# Refining an antibody against an RNA-binding S4 domain

An arginine on one of the target's loops lies between both chains of the starting antibody, with a heavy-chain tyrosine against it and a light-chain aspartate pairing with its charge. The target is an RNA-binding S4 domain-containing protein from Rhodospirillales. All structures and outcomes here come from computation, not from measured affinities.

Target: MEALRIDKWLWFARFCKSRSLAQHLLAEGGVILNERPVVKASATVRSGDELIFRQGRAWRRVLVLDLGHRRGPAPEAQGLYRELAAPEAATDPWEWPPALPFPTSDSPPGGTRRKP

Starting Fv: VH: DVKLVESGGGLVKLGGSLKLSCAASGFTFDEYSMSWVRQTPEKRLELVATITLLGTNTYHPDTMKGRFTISRDNAKNTLYLQMSSLKSEDTALYYCARKAGPFLLAIGYWGQGTTLTVSS VL: DVVMTQTPLSLPVSLGDPASISCRSSQSLVLSNGYTELHWYLQKPGQSPKLLIYKVSKRASGVPDKFSGSGSGTDFTLKISRVEAEDQGVYFCSQSLYDPITFGGGTKLEIK

In silico complex, binder last:
């Protein structure tokens, strides 16, 4: 069964603007694969896998439909996945990426008592 | 109200097999991953298995691999645990469990459990 | 596996007194950005476990504010500001950051 690195897939699907940002998200524990936090930067996905991850200030839960072969236009990228739940705001400060690796992002003190 | 009702427990001989069921209600079943957690006679809690929303992926700790299979039927709102090659250390109260929320990893809801006793 | 060690194993407490339960993990449960997966459960006599606190300090729905969680790294604490008879039972900590999910051995809280 074909597998693709998660950082590359997130980039293909347009959830991350670059592979470097996707790799940072993985390193920060911001990706959950099949109910298990991803701890290895080299982790891969296959079609049928379920991902939870942060995109900006929201949590996304998606089914991987297709691995893709490039970072194509938005309609092509949207064909790589299906939303499994409505996106949910991630408002706790410690659920957000560190500000320094992100351009000028100042994470406000969050008020949510919900998940990372 | 979230409701999880386990059934199918009982007395089984060493090496035997048994299938547990969990009827779920009070929530949209296919929006949550599900788990089986057991409580040993010594009262220790142990994860047995986890299954993703659509059942396409499962996880079993190494001590359960090859002997236990978690599955789900989303049309029937039912979670299953097929157990085989049972050992005395598998004697426990088996809980059906749901995560606290669709983006949370903490278990938030537990059934009342069904007892498996493995005898020689 | 991440080992979760709870102390004390048995905690007799006078009615109305505070209580404190410690949970120590064999490795850090907090990532550099503060992400963590440390939880507390209460199993009252004859009942199944119920979630009290998730992600160190967040109270589950319906949990009174006399329960508070704190900690970082490998050391975590559950505090009960004023113990009542309904708080009796076994308290478990649990981590879900690393596979497999593991639980502490439990702390039995009793009114003496």
């Amino acid at each position: 069964m074909e597998a693709l690195r998660i950082d590359k897939w997130l980039w293909f699907a347009r959830f991350c603007k670059s592979r470097s940002l996707a790799q940072h998200l993985l390193a920060e524990g911001g990706v959950i694969l099949n109910e298990r936090p991803v701890v290895k930067a080299s982790a891969t996905v296959r079609s049928g896998d379920e991902l939870i991850f942060r995109q900006g200030r929201a949590w996304r839960r998606v089914l991987v439909l297709d691995l893709g072969h490039r970072r194509g236009p938005a309609p092509e990228a949207q064909g790589l996945y299906r939303e499994l739940a409505a996106p949910e705001a991630a408002t706790d400060p410690w659920e957000w990426p560190p500000a320094l690796p992100f351009p000028t992002s100042d994470s406000p003190p969050g008020g949510t008592r919900r998940k990372p | 109200d979230v409701k999880l009702v386990e059934s199918g427990g009982g007395l089984v001989k060493l090496g035997g097999s048994l299938k547990l069921s969990c009827a779920a209600s009070g929530f949209t079943f296919d929006e949550y991953s599900m788990s089986w957690v057991r409580q040993t006679p010594e009262k220790r809690l142990e994860l047995v298995a986890t299954i993703t929303l659509l059942g396409t992926n499962t996880y079993h700790p190494d001590t359960m691999k090859g002997r236990f299979t978690i599955s789900r039927d989303n049309a029937k709102n039912t979670l299953y645990l097929q157990m085989s090659s049972l050992k005395s250390e598998d004697t426990a109260l088996y809980y059906c469990a749901r995560k606290a929320g669709p983006f949370l990893l903490a278990i938030g809801y537990w059934g009342q459990g069904t007892t498996l006793t493995v005898s020689s | 596996d991440v080992v979760m060690t709870q102390t004390p194993l048995s905690l007799p407490v006078s009615l109305g007194d505070p209580a404190s339960i410690s949970c120590r993990s064999s490795q850090s449960l907090v990532l550099s950005n503060g992400y963590t997966e440390l939880h507390w459960y209460l199993q009252k006599p004859g009942q199944s476990p119920k979630l009290l606190i998730y992600k160190v300090s967040k109270r589950a729905s319906g949990v009174p504010d006399k329960f508070s969680g704190s900690g970082s790294g490998t050391d975590f604490t559950l505090k009960i500001s004023r113990v009542e008879a309904e708080d009796q039972g076994v308290y478990f900590c649990s981590q879900s950051l690393y596979d497999p999910i593991t639980f502490g051995g439990g702390t039995k809280l009793e009114i003496k």

Antibody residues are marked VH or VL and numbered sequentially along each chain. Unmarked residues belong to the target.

## Step 1: VH N57G + VH L105F + VL S32D

VH N57 hydrogen-bonds to N34, D49 and the G48 backbone. VH L105 rests against I32, E35 and P37, while VL S32 has no lasting contact.

In this variant, the predicted bond with the target is far weaker than in the starting design. No reliable pose emerges. Glycine cannot make the asparagine's side-chain hydrogen bonds, a plausible cause, though three mutations share the result.

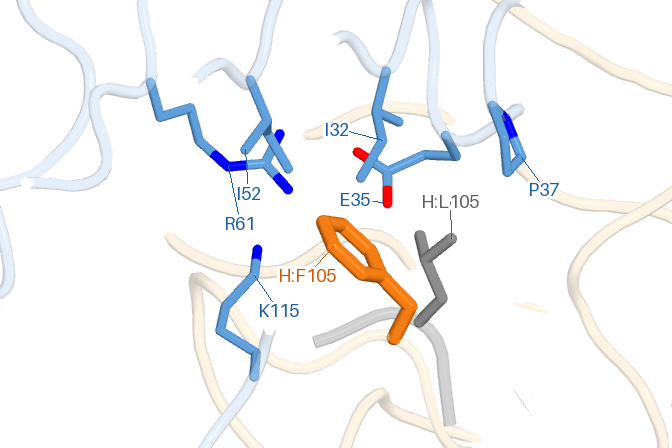
VH L105F, overlaid on the earlier pose near target I32, E35 and P37, with the old side chain gray, the new one orange and the target's residues blue. The close-ups each come from a single predicted structure, whose polar contacts are dashed; the text counts only contacts that most of the models share.

## Step 2: VH N57G + VH L104Y + VL E37D + VL S96N

VH N57 again gives up its side chain. VH L104 and VL E37 make no steady contact, and VL S96 grazes P37.

If these mutations go ahead, the starting design is expected to remain much the better binder. The placement is again uncertain. Two such results with VH N57G suggest that the asparagine matters, without isolating it.

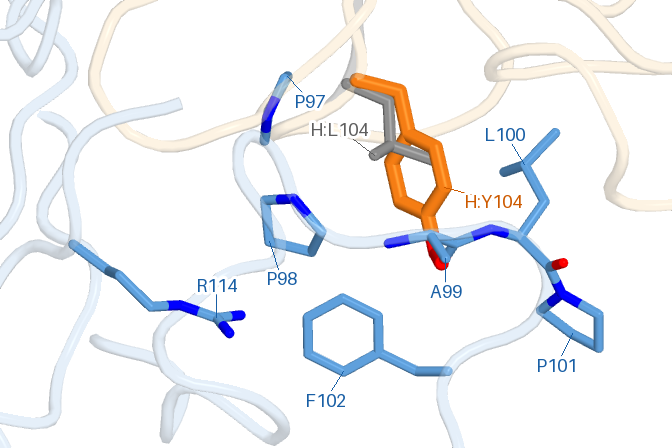
VH L104Y with target P97, P98, L100 and F102.

## Step 3: VH S33E + VL Y35F

VH S33 hydrogen-bonds to E35, and VL Y35 lies against G29 and W94.

The variant is predicted to bind far less strongly, and it finds no dependable pose. A glutamate beside E35 would replace a hydrogen bond with charge repulsion, although the lost tyrosine hydroxyl may also count.

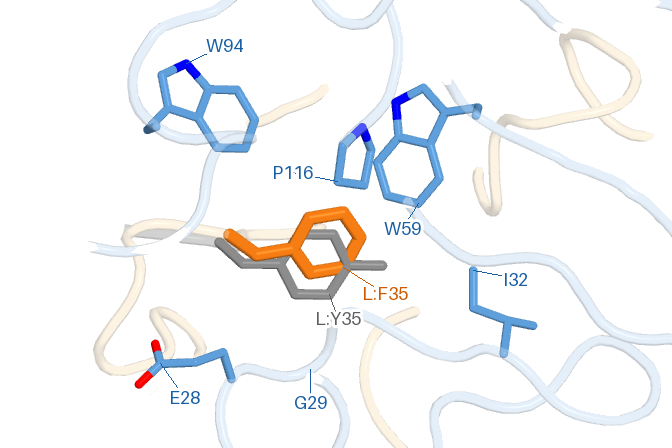
VL Y35F, overlaid on the earlier pose near target G29, W59 and W94.

## Step 4: VL V30L + VL G34M + VL Y35W

In CDR-L1, VL V30 has no steady contact, VL G34 brushes W94, and VL Y35 touches G29 and W94.

The model predicts improved binding, and all three mutations carry forward. VL W35 packs against G29 and W59, while VL L30 and VL M34 make no lasting contact. VL K58 gains a salt bridge to E95, and VL Y98 leaves V39. The larger indole may cover this surface better, but its share of the gain is unknown.

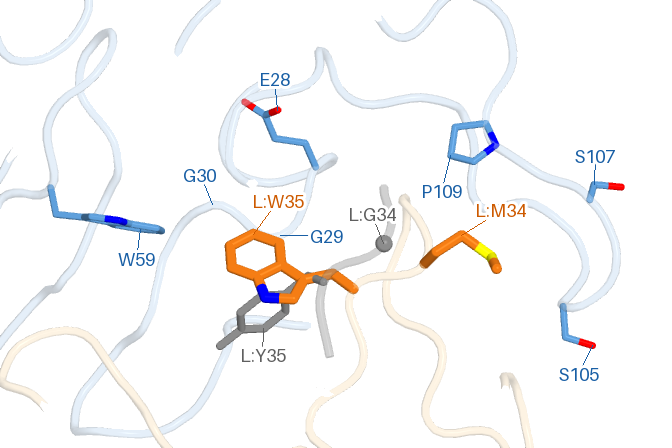
VL Y35W and VL G34M with target E28, G29, G30 and W59.

## Step 5: VH T52P + VH L53F + VH L54R + VH T56S

In CDR-H2, VH T52 and the backbones of VH L53 and VH L54 hydrogen-bond to E50. The leucines also touch R61, L63 and L84 between them, and VH T56 bonds to the G48 backbone.

If you make these mutations, predicted binding drops sharply, and no trustworthy pose remains. Proline removes a hydroxyl and constrains the backbone, while arginine brings charge to a leucine patch. Either could unsettle the loop.

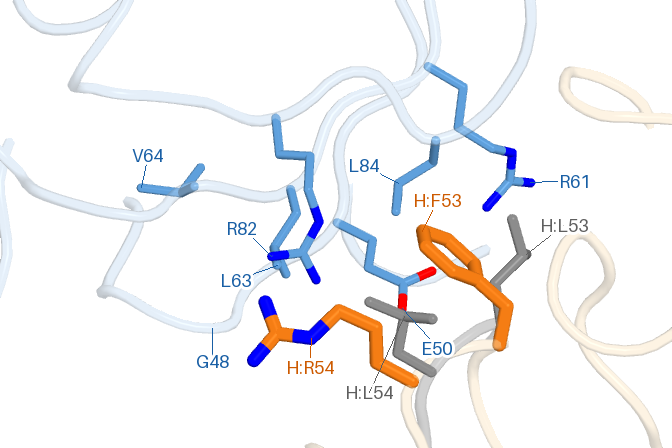
VH L54R and VH L53F, overlaid on the earlier pose near target E50, R61, L63 and L84.

## Step 6: VH F103R + VL D99F

VH F103 spreads across W59, R60, R61, A85 and E88. VL D99 forms a salt bridge with R36.

This variant is predicted to bind less avidly than the best design so far. In a shifted pose, VH R103 touches I52 and W59 and pairs with E88 and E95, while VL F99 only packs against R36. The new salt bridges apparently do not repay the loss of the aromatic contacts and the R36 pairing.

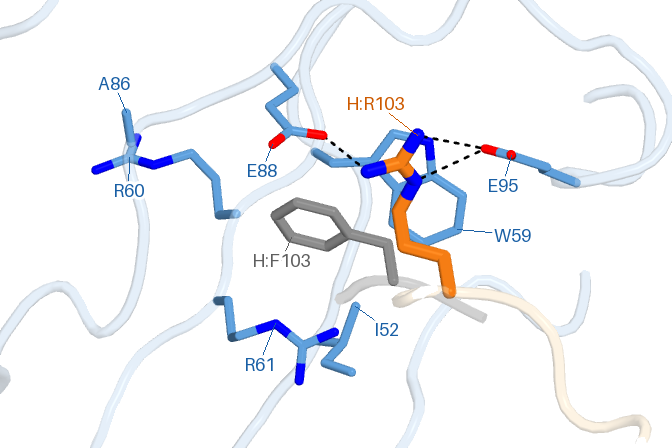
VH F103R with target I52, W59, E88 and E95.

## Step 7: VL S32T + VL T36V

VL S32 leans on E28, and VL T36 has no steady contact.

Here the modelled bond with the target is stronger than in the best design so far, so both mutations stay. The pose moves, letting VL T32 hydrogen-bond to the E28 backbone and VL W35 to that of G29. VL V36 remains out of contact, and some VH contacts with R61 and L63 disappear. Threonine's branch may help orient its hydroxyl.

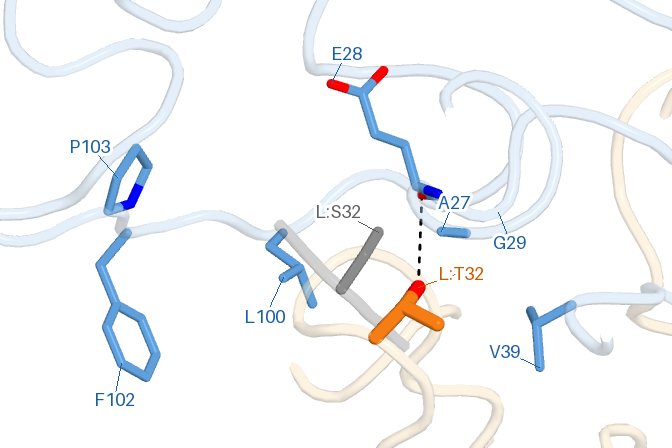
VL S32T with target A27, E28 and G29.

## Step 8: VH L105F + VL S96D

VH L105 now touches P37, and VL S96 makes a backbone hydrogen bond to R36.

With this pair in place, the best design so far is predicted to remain by far the better binder. VH F105 reaches I32, E35 and I52 as the pose shifts, but VL D96 makes no steady contact, and VL L97 also loses its backbone bond to R36. Loosening CDR-L3 may cost more than the ring gains.

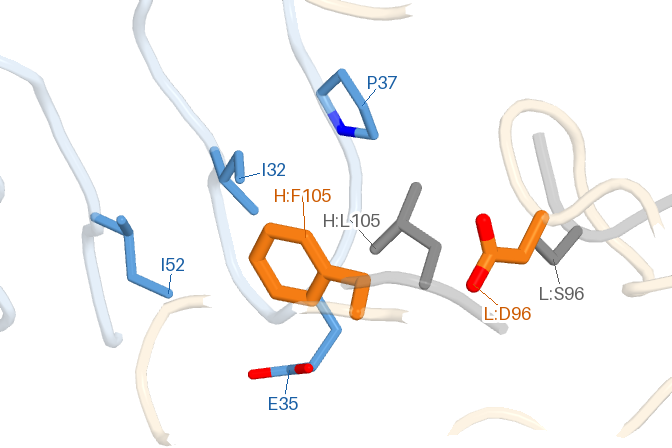
VH L105F and VL S96D with target I32, E35, P37 and I52.

## Step 9: VH T52S + VH T56E + VL W35Y + VL V36I

Both VH threonines hydrogen-bond to E50, and VH T56 also bonds to G48. VL W35 bonds to G29 and packs against I32, P37 and P97. VL V36 has no lasting contact.

The variant is expected to bind much less strongly. In the altered pose, VH S52 and VH E56 only skim the target, VL Y35 keeps just P37, and VL I36 adds no contact. A glutamate near E50 and a smaller ring are both plausible liabilities.

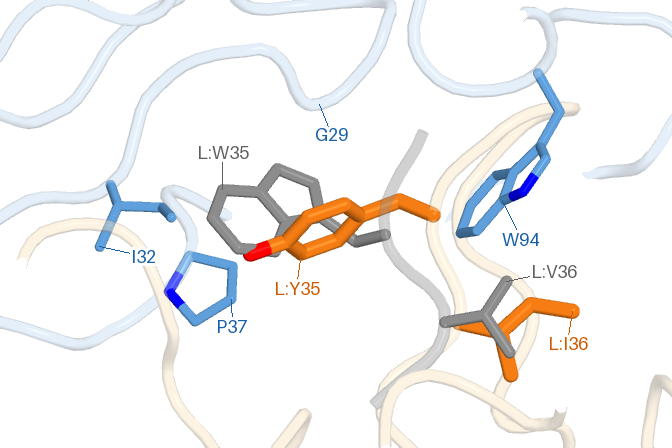
VL W35Y and VL V36I near target G29, I32 and P37, with the old binder overlaid on the new pose.

## Step 10: VH S33D + VH F103I + VL L97F + VL Y98F

VH S33 bonds to E35, and VH F103 covers I52, W59 and R61. VL L97 has a backbone bond to R36, which VL Y98 grazes.

The model predicts severely impaired binding. The pose shifts, and VH D33 pairs with R61 but sits near the like charges of E35 and E50. VH I103 loses R61, VL F97 trades R36 for P37, and VL F98 has no steady contact. Repulsion would fit both acids tried at VH 33.

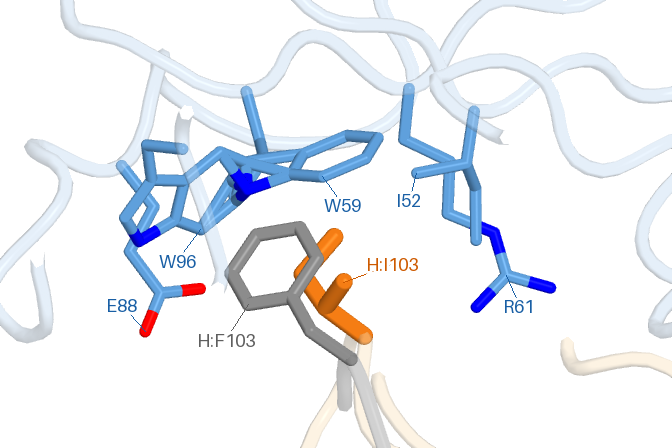
VH F103I with target I52, W59 and R61.

## Step 11: VH T52G + VL N33Y + VL M34G + VL W35N

VH T52 bonds to E50, and VL N33 has no lasting contact. VL M34 now touches E28, P97 and P98, while VL W35 holds G29, I32, P37 and P97.

Make these mutations and computed binding falls steeply. In the new pose, VL Y33 reaches E28 and W94, but neither glycine holds a contact and VL N35 only brushes G29 and W94. CDR-H2 also loses its backbone bonds to E50. Shrinking three contacting side chains probably removes too much.

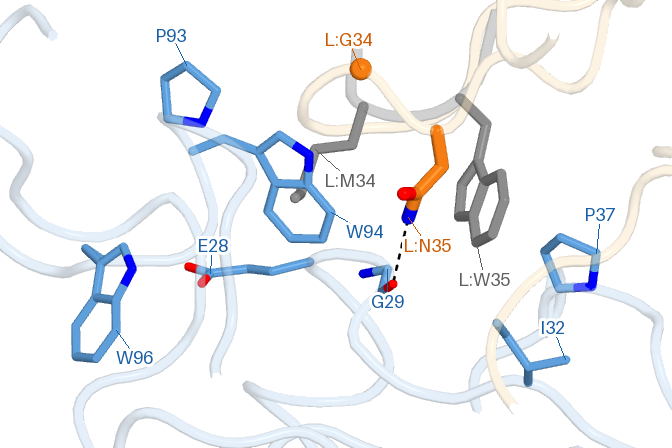
VL W35N and VL M34G near target E28, G29 and W94, with the old binder overlaid on the new pose.

## Step 12: VH S33D + VH N57I + VL S96E

VH S33 hydrogen-bonds to E35, VH N57 to N34 and G48, and the VL S96 backbone to R36.

This variant is expected to bind far less avidly than the best design so far, and no credible pose appears. It combines two earlier suspects: an acid facing E35, and a side chain at VH 57 that cannot hydrogen-bond.

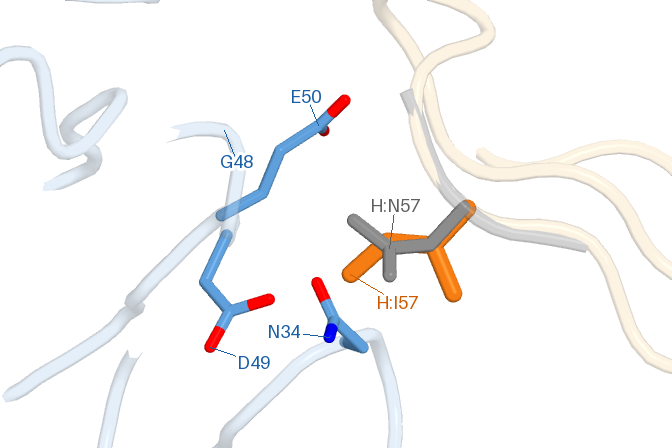
VH N57I, overlaid on the earlier pose near target N34, G48 and D49.

## Step 13: VH L104N + VH L105F + VL S96D + VL I101T

VH L104 grazes W96, and VH L105 touches P37. VL S96 has its backbone bond to R36, and VL I101 makes no steady contact.

In this variant, the predicted bond is stronger than in the best design so far, and all four mutations carry forward. The pose shifts, and VH F105 packs against I32, E35 and I52, as in step 8. This time VL D96 keeps the backbone bond to R36 and adds a salt bridge, while VL T101 hydrogen-bonds to the same arginine. VH N104 has no lasting contact.

Only VH L104N + VL I101T separate this variant from that of step 8, so one or both reverse the outcome. The threonine may hold R36 where the aspartate can reach it.

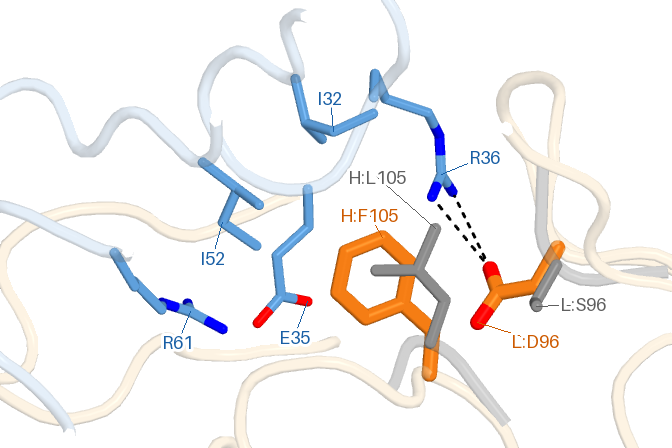
VH L105F and VL S96D near target I32, E35, R36 and I52, with the old binder overlaid on the new pose.

## Step 14: VH L53P + VL Y98F

VH L53 now only brushes E50, R61 and L84, and VL Y98 grazes R36.

If these mutations go ahead, the best design so far is expected to be roughly matched as a binder, and they are not kept. Both new residues touch the target just as lightly, which may explain the tolerance.

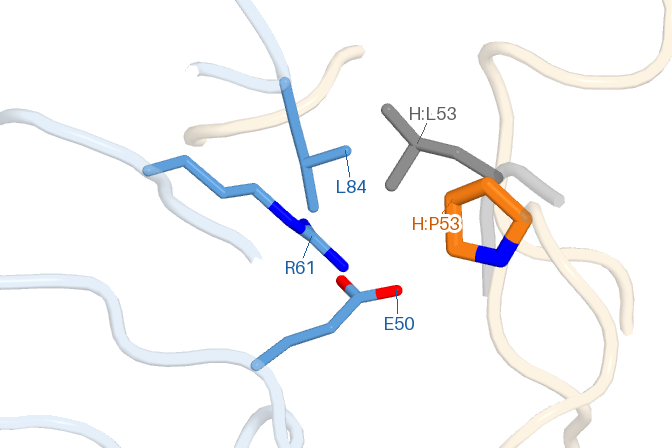
VH L53P with target E50, R61 and L84.

## What the target wants

The best design overall comes from step 13 and includes the mutations of steps 4 and 7. It has a confidently modelled interface and is predicted to bind far better than the start.

Final Fv: VH: DVKLVESGGGLVKLGGSLKLSCAASGFTFDEYSMSWVRQTPEKRLELVATITLLGTNTYHPDTMKGRFTISRDNAKNTLYLQMSSLKSEDTALYYCARKAGPFNFAIGYWGQGTTLTVSS VL: DVVMTQTPLSLPVSLGDPASISCRSSQSLLLTNMWVELHWYLQKPGQSPKLLIYKVSKRASGVPDKFSGSGSGTDFTLKISRVEAEDQGVYFCSQDLYDPTTFGGGTKLEIK

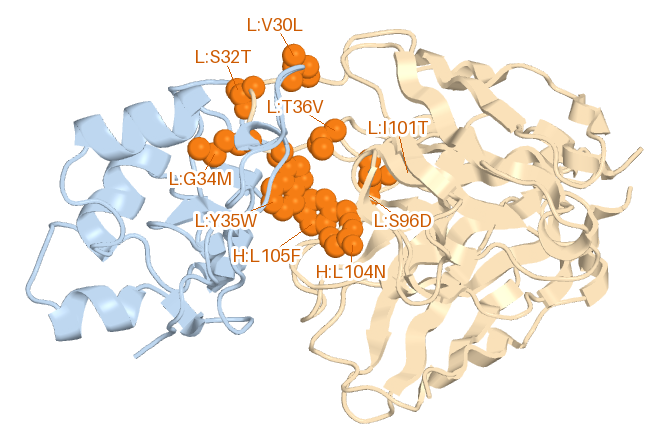
The final complex, with the target pale blue, the binder pale orange and side chains that differ from the start as orange spheres.

The predictions favor aromatic rings over I32, I52 and W59, supplied by VH F103, VH F105 and VL W35, with VL M34 alongside. Around R36 they favor acids and a hydroxyl: VL D96, VL D99 and VL T101. Neutral hydrogen-bond donors suit the acidic side of the site, with VH S33 at E35, VH T52 at E50, VH T56 and VH N57 at G48, and VL T32 at the E28 backbone. VH K99 offers E35 a countercharge.

The predictions argue against acids at VH 33 or VH 56, replacing VH T52 or VH N57, giving up the ring at VH 103, and shrinking VL W35. These lessons all come from combined mutations, and context matters: VH L105F + VL S96D is favored only in the company of VH L104N + VL I101T.